Variants of a minibinder against an archaeal thioredoxin

The target is an archaeal thioredoxin: MKKMANEPNVDYPDSPVKVTDGTVGDVLAKYPLVILDCWAEWCGPCRMIAPVIEELAKELKGKVVFGKLNVDENMQTSSKYGIMAIPTMLVFKNGELIDQMVGAYPKTTLTNKIQKYL

The starting binder is: EEKLYELIKEFPDFRERISKDLKELKKDGFSDDDLMVFTVYNFAFFLKRNGAKKEIAKKFYNIVKENPEEFFKEFRENWEELFKVLGLQ

Folding the sequences together gives this model.
Amino acid sequence: MKKMANEPNVDYPDSPVKVTDGTVGDVLAKYPLVILDCWAEWCGPCRMIAPVIEELAKELKGKVVFGKLNVDENMQTSSKYGIMAIPTMLVFKNGELIDQMVGAYPKTTLTNKIQKYL
Amino acid sequence: EEKLYELIKEFPDFRERISKDLKELKKDGFSDDDLMVFTVYNFAFFLKRNGAKKEIAKKFYNIVKENPEEFFKEFRENWEELFKVLGLQ
Repeated sequence: MKKMANEPNVDYPDSPVKVTDGTVGDVLAKYPLVILDCWAEWCGPCRMIAPVIEELAKELKGKVVFGKLNVDENMQTSSKYGIMAIPTMLVFKNGELIDQMVGAYPKTTLTNKIQKYL
Repeated sequence: EEKLYELIKEFPDFRERISKDLKELKKDGFSDDDLMVFTVYNFAFFLKRNGAKKEIAKKFYNIVKENPEEFFKEFRENWEELFKVLGLQ
């Protein structure tokens, strides 16, 4: 009889996942804690935070899935969650939006803010 | 020639909205320059999303993409006045 202990973690990424209007529902249903980085190509502060998100995706693998949502390309999701500033991180727990973090925070600050969702 | 700083005064809904974000960021230790940069990019985002005079929005957004330093200079020179209008003083 196989052990069942590893089934929930089989498919955790170690880097941010591209999220689109067509995939957001599946991503939010698949993972218990998703943080969605809402960004645009031309947004300087968004580009500054991108490497921080890459680092955190590796460090928090198995605990948090980071998604990246380009707001210029994914207007349905952007409209649905009322994204009015960039960068904005939307925090989803069990498929439900529970919080947001607006602005390009340094890694230490962002790490501290994320702890309360773990 | 229309200056972006003057254009921002014509959008009270943006000013009210951004004021909340800027107050929170200021409490979290962001500098006035950080707040100015955030304001410039997010005004571009607002204009693009709200379709306010497509030509003006397209012009501003393209300049921000290619040469944001011009807007940082303009905003920096008027930041104290804008800071008061946004309720940050």

All structures and binding effects here are computed rather than measured, and may be mistaken.

1. Let's talk about E24K/Y61L. The binder's Glu24, in helix 2, has no steady partner, while its Tyr61, in helix 4, rests against target Trp42. The pair is predicted to help binding, and this mutant becomes the template, the design on which further substitutions are made. Leu61 lacks a steady contact, and Lys24 sits near the target's Lys113, another positive charge. Neither change explains the gain.

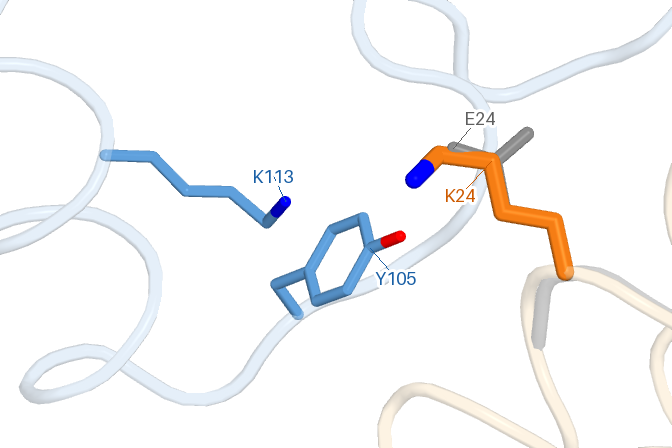
E24K is shown with the old side chain in gray, the new one in orange, and target Tyr105 and Lys113 in blue. Only one of the repeated predictions is pictured each time, with dashes for its possible hydrogen bonds; the description keeps to bonds found in a majority of the models.

2. K27E/L82K alters binder Lys27 in helix 2 and Leu82 in helix 5, neither of which engages the target. Compared with the template, this mutant shows a loss of predicted affinity and is set aside. The new residues make no steady contacts either, so the cause may be indirect, such as a charge at position 82 unsettling the binder's fold.

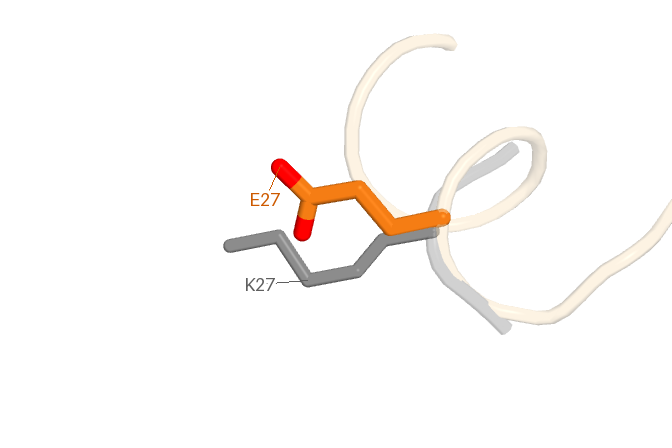
K27E is shown with no target residue near enough to draw.

3. In D28I/F45W, the binder gives up Asp28 of helix 2, which lies against target Tyr105 and hydrogen-bonds to it, and Phe45 of helix 3, which nestles among target Trp42, Val71 and Ile83 through Ile86. In this model, the substitutions appear to leave the binder far worse at binding. Ile28 only grazes target Tyr105 and Pro106, and binder Leu25 loses Tyr105. Trp45 hydrogen-bonds to target Asp72 but lets go of Trp42. Packing suffers at both sites, and either could be responsible.

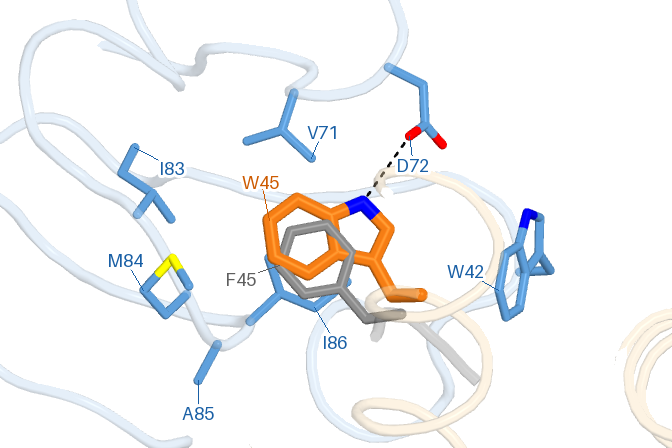
F45W is shown among target Trp42, Val71, Asp72 and Ile83 through Ile86.

4. Binder Arg17, in helix 2, leans on target Met84, and binder Phe30, in the following loop, covers target Ala104 and Tyr105. Here the binder carries R17N/F30V, and it is predicted to underperform the template. Asn17 scarcely reaches Met84, and Val30 keeps only Tyr105, although binder Leu25 picks up target Gly103. The shorter side chains may bury less surface, but their effects cannot be separated.

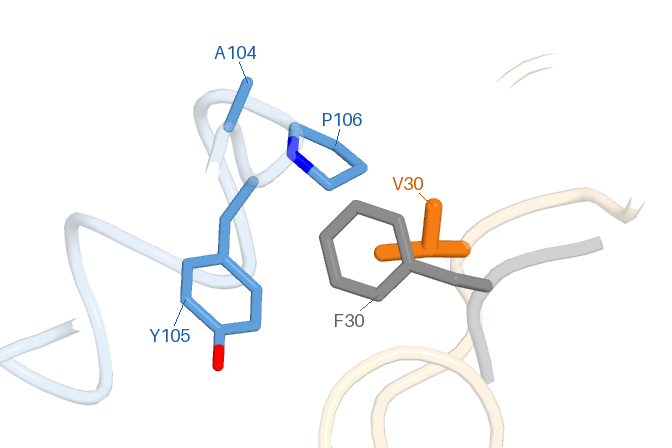
F30V is shown beside target Ala104, Tyr105 and Pro106.

5. D28F/V37L replaces binder Asp28, the hydrogen-bond partner of target Tyr105, and binder Val37, which meets target Pro45 from helix 3. The modelled complex binds far less tightly than the template's. The binder cannot be placed reliably, so its new contacts are unknown. Loss of the hydrogen bond and crowding by larger side chains are both plausible causes.

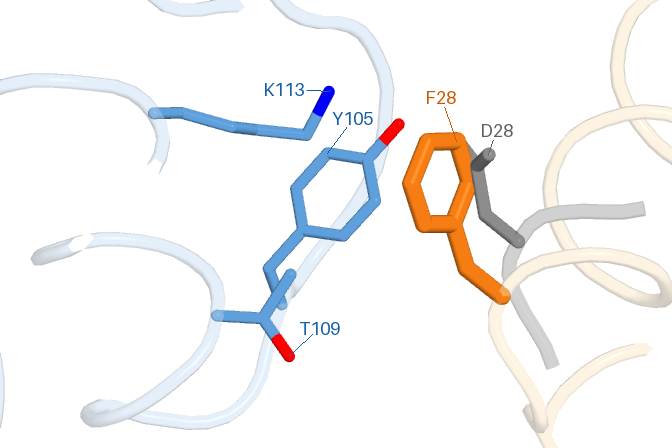
D28F is shown with target Tyr105, Thr109 and Lys113.

6. A44L enlarges binder Ala44, a helix 3 residue that touches target Trp42. Under this substitution, predicted binding is better, and the mutant becomes the template. Leu44 itself only brushes Trp42, but binder Leu61 now settles against that ring. The benefit may therefore come from how the neighboring nonpolar side chains fit together around the tryptophan.

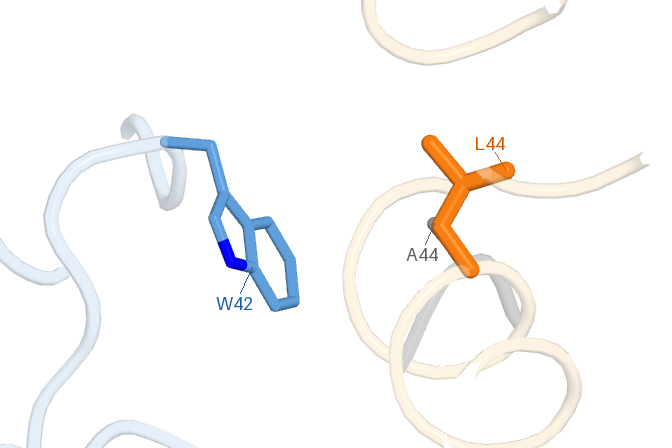
A44L is shown next to target Trp42.

7. Consider L61W, which puts a large ring where binder Leu61 meets target Trp42. It makes little difference to predicted binding, so the template keeps leucine. Trp61 reaches target Trp42 and Arg47, while binder Lys48 gains a salt bridge to target Asp72 and a hydrogen bond to the backbone of target Glu41. Binder Phe45, however, trades target Trp42 for Ala40. The gains and the loss may cancel.

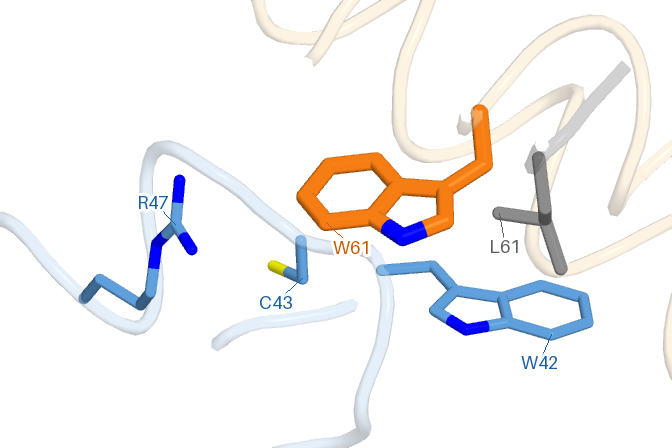
L61W is shown with target Trp42, Cys43 and Arg47.

8. F45I changes only binder Phe45, whose ring contacts target Trp42, Val71, Met84, Ala85 and Ile86. In comparison to the template, the mutant shows a large loss of computed affinity. No dependable arrangement of the complex emerges. A shorter, branched side chain probably cannot span this broad nonpolar patch as a flat ring does, and here the loss can be assigned to position 45 alone.

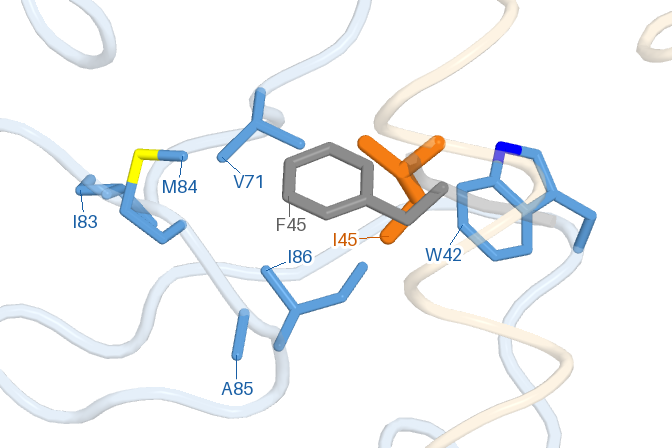
F45I is shown among target Trp42, Val71 and Ile83 through Ile86.

9. L44V/F45W changes neighbors in binder helix 3: Leu44, in light contact with target Trp42, and Phe45, seated in the nonpolar patch. In this model, the mutant appears much worse at binding. Val44 has no steady partner, though Trp45 keeps the phenylalanine's partners and adds target Ile83. Some contacts form elsewhere, but binder Arg17 and Arg49 lose hydrogen bonds to the target's Met84 backbone and Ser78, respectively. The bulkier ring may shift the binder, although the valine could also contribute.

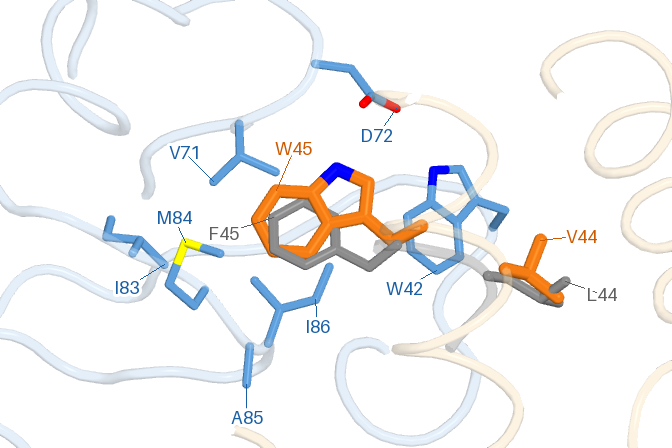
L44V/F45W is shown with target Trp42, Val71, Asp72 and Ile83 through Ile86.

10. Binder Phe38, in helix 3, lies over target Val102 and Gly103, two turns from Phe45 and its nonpolar patch. The binder carrying F38Y/F45N is expected to underperform the template by a wide margin. Its placement on the target is uncertain. Small, polar asparagine seems a poor replacement for a packed ring, and the added hydroxyl at position 38 may also be hard to accommodate.

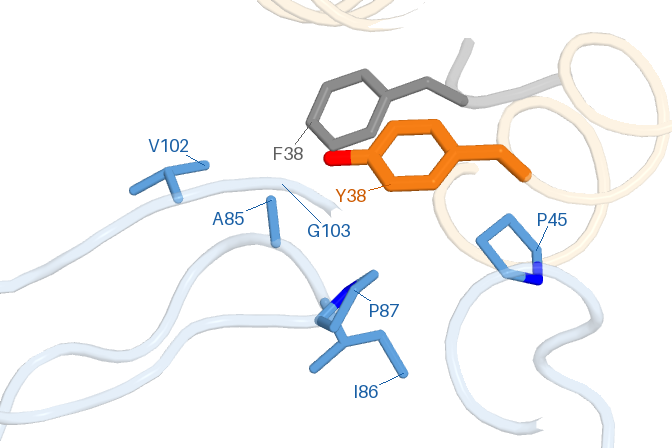
F38Y is shown with target Pro45, Ala85 through Pro87, Val102 and Gly103.

11. F30W/K48M replaces binder Phe30, against target Ala104 and Tyr105, and binder Lys48 of helix 3, against target Trp42. This complex is predicted to bind much less tightly than the template's. Trp30 keeps the old contacts and adds target Gly103, whereas Met48 makes no lasting contact. Methionine also cannot form the salt bridge to target Asp72 seen in some other variants. That may matter, though strain from the larger loop residue is possible too.

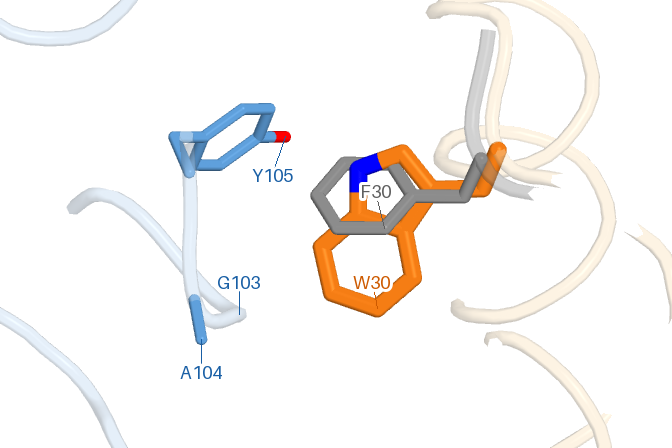
F30W is shown beside target Gly103, Ala104 and Tyr105.

12. Binder Leu25, in helix 2, presses on target Tyr105, and binder Leu44 skims target Trp42. Under L25V/H44-bearing helix changes, written L25V/L44H, modelled binding is far worse. The structure is too uncertain for contacts to be read. Valine is shorter than leucine and less suited to a helix, while histidine is more polar, so either might weaken the packing around a target ring.

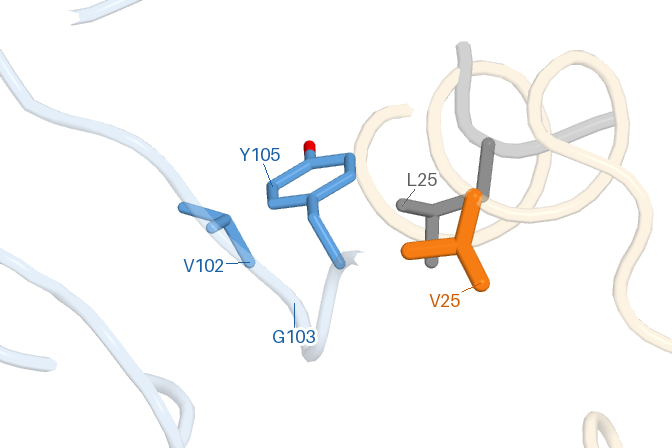
L25V is shown with target Val102, Gly103 and Tyr105.

13. Let's turn to F30A, which removes the binder ring lying on target Ala104 and Tyr105. It leaves predicted binding about the same and is not carried forward. Ala30 has no steady contact, but binder Asp21 now touches target Val102, and binder Asp28 forms a salt bridge with target Lys113. The ring seems dispensable, perhaps because these helix 2 contacts compensate.

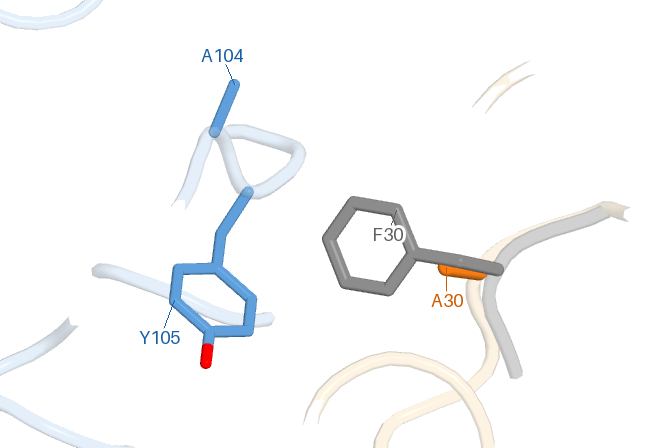
F30A is shown beside target Ala104 and Tyr105.

14. F30I/A57F changes the same Phe30, on target Ala104 and Tyr105, together with binder Ala57, a helix 4 residue without a target partner. Relative to the template, the mutant shows a gain in predicted affinity and takes its place. Ile30 retains Tyr105, and the Asp21 and Asp28 contacts seen with F30A appear again. Phe57 reaches target Trp42, and binder Leu44 now sits firmly on it too. Fuller enclosure of that tryptophan is a plausible reason, although neither substitution is tested alone.

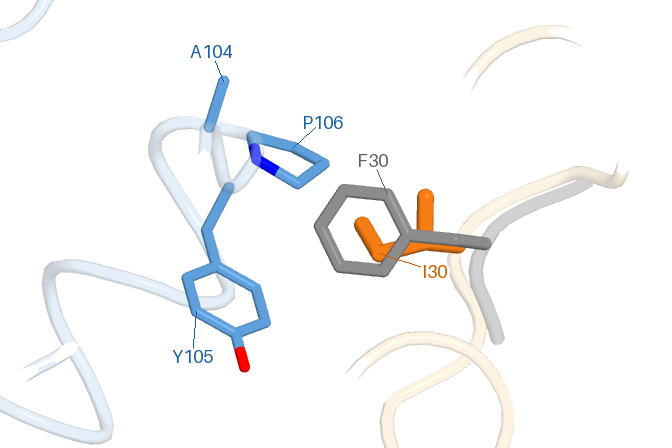
F30I is shown with target Ala104, Tyr105 and Pro106.

15. Binder Leu25 still meets target Tyr105, and binder Phe45 contacts target Trp42, Val71 and Ile83 through Ile86. Here the binder carries L25V/F45H, and it falls far short of the template in computed binding. No trustworthy bound position is found. Histidine keeps a ring but is smaller and more polar, which probably suits this patch poorly. L25V also appears in mutant 12, however, and may share the blame.

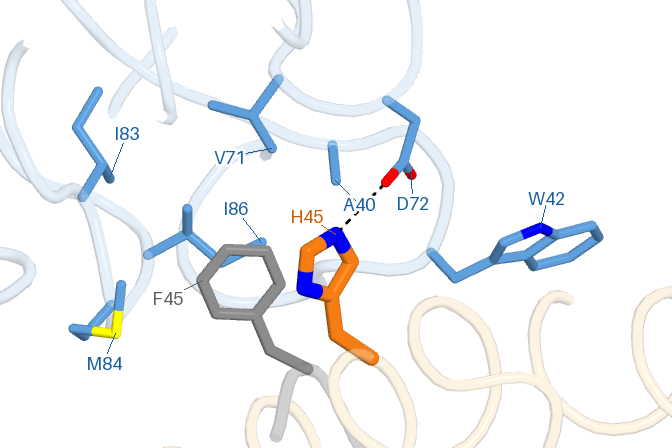
F45H is shown among target residues including Trp42, Val71, Met84 and Ile86.

16. F57W enlarges the binder's Phe57, which rests on target Trp42. The resulting complex is predicted to bind far less tightly than the template's. Trp57 makes no steady contact, and binder Leu61 loses Trp42 as well. The double ring apparently does not fit where phenylalanine does, and it may displace this stretch of helix 4.

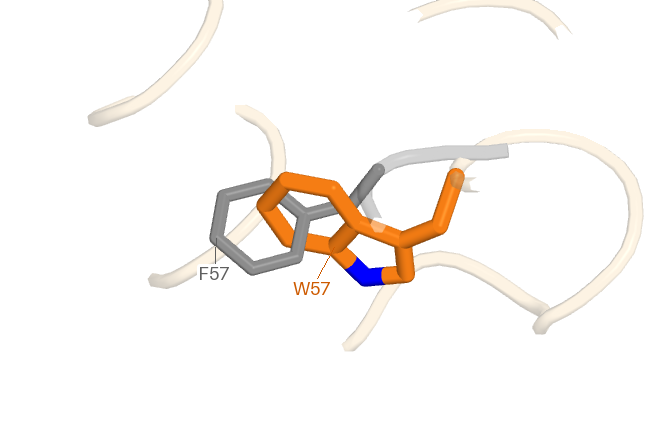
F57W is shown with the old binder laid onto the new pose and no target residue near enough to draw.

17. R17V swaps binder Arg17, which lies along target Met84, for a small nonpolar residue. Under this substitution, predicted binding is essentially unaffected, and the template keeps arginine. Val17 still contacts Met84, and binder Leu25 gains target Gly103. Nonpolar contact seems to matter more than charge here, consistent with the faint contact made by asparagine in mutant 4.

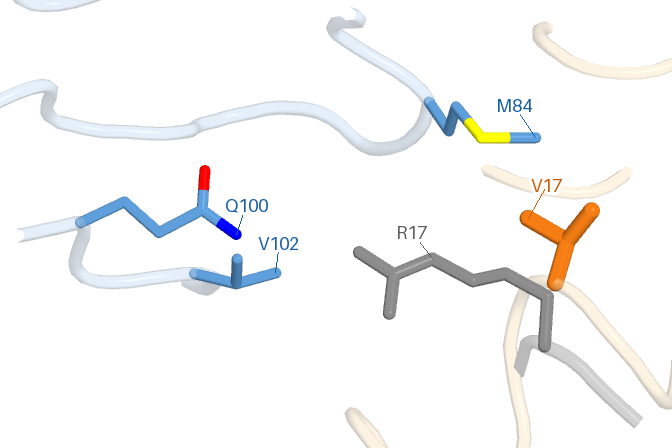
R17V is shown with target Met84, Gln100 and Val102.

18. Let's look at D21L/L44F. Binder Asp21, in helix 2, touches target Val102, and binder Leu44 touches target Trp42. The pair is predicted to hurt binding and is not kept. Leu21 and Phe44 retain the same partners, so the contacts do not explain the loss. Another ring might crowd the space around Trp42, or the aspartate might serve the binder's own structure.

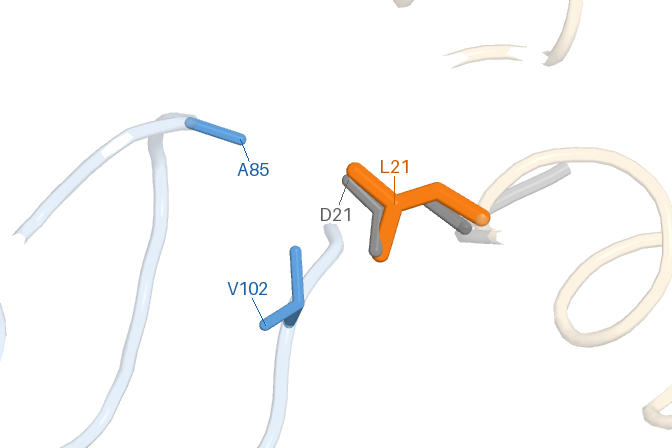
D21L is shown beside target Ala85 and Val102.

The best design overall carries E24K/F30I/A44L/A57F/Y61L. Its interface is modelled with confidence, and it is predicted to bind far better than the starting binder.

Its sequence is: EEKLYELIKEFPDFRERISKDLKKLKKDGISDDDLMVFTVYNFLFFLKRNGAKKEIFKKFLNIVKENPEEFFKEFRENWEELFKVLGLQ

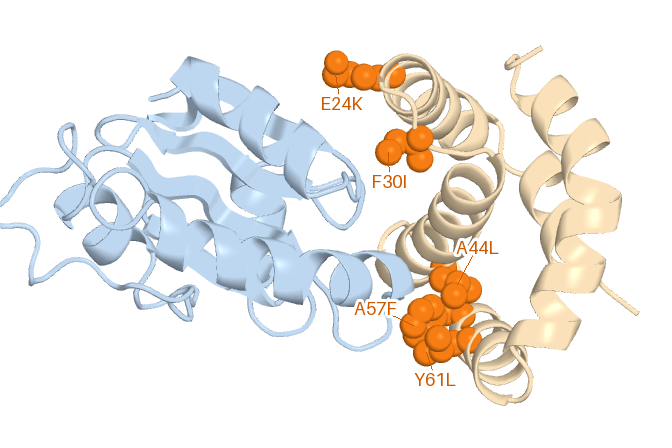
The whole final complex is shown with the target in pale blue, the binder in pale orange, and side chains that differ from the start as orange spheres.

The predictions favor a binder that surrounds target Trp42 with well-fitted hydrophobic side chains: Tyr41, Leu44 and Phe45 from helix 3, and Phe57 and Leu61 from helix 4. Phe45 also covers target Val71 and Ile83 through Ile86, and every mutant replacing it fares far worse, though only isoleucine is tested alone. Nearby, binder Asn42 hydrogen-bonds to the backbone of target Ile86, while binder Val37 and Phe38 supply nonpolar contact with target Pro45 and Val102, respectively.

Around target Tyr105, the favored binder offers nonpolar Leu25 and Ile30, along with Asp28, which hydrogen-bonds to the tyrosine and pairs with target Lys113. Binder Lys48 provides another salt bridge, to target Asp72. There is some latitude in the binder, since valine at 17, alanine at 30 and tryptophan at 61 each change predicted binding little.

The predictions argue against tryptophan at binder position 57 and against replacing Phe45. Less firmly, because the evidence comes from paired substitutions, they discourage shortening Leu25 or making Asp28 or Lys48 nonpolar. Added bulk is favored only where it appears to fit.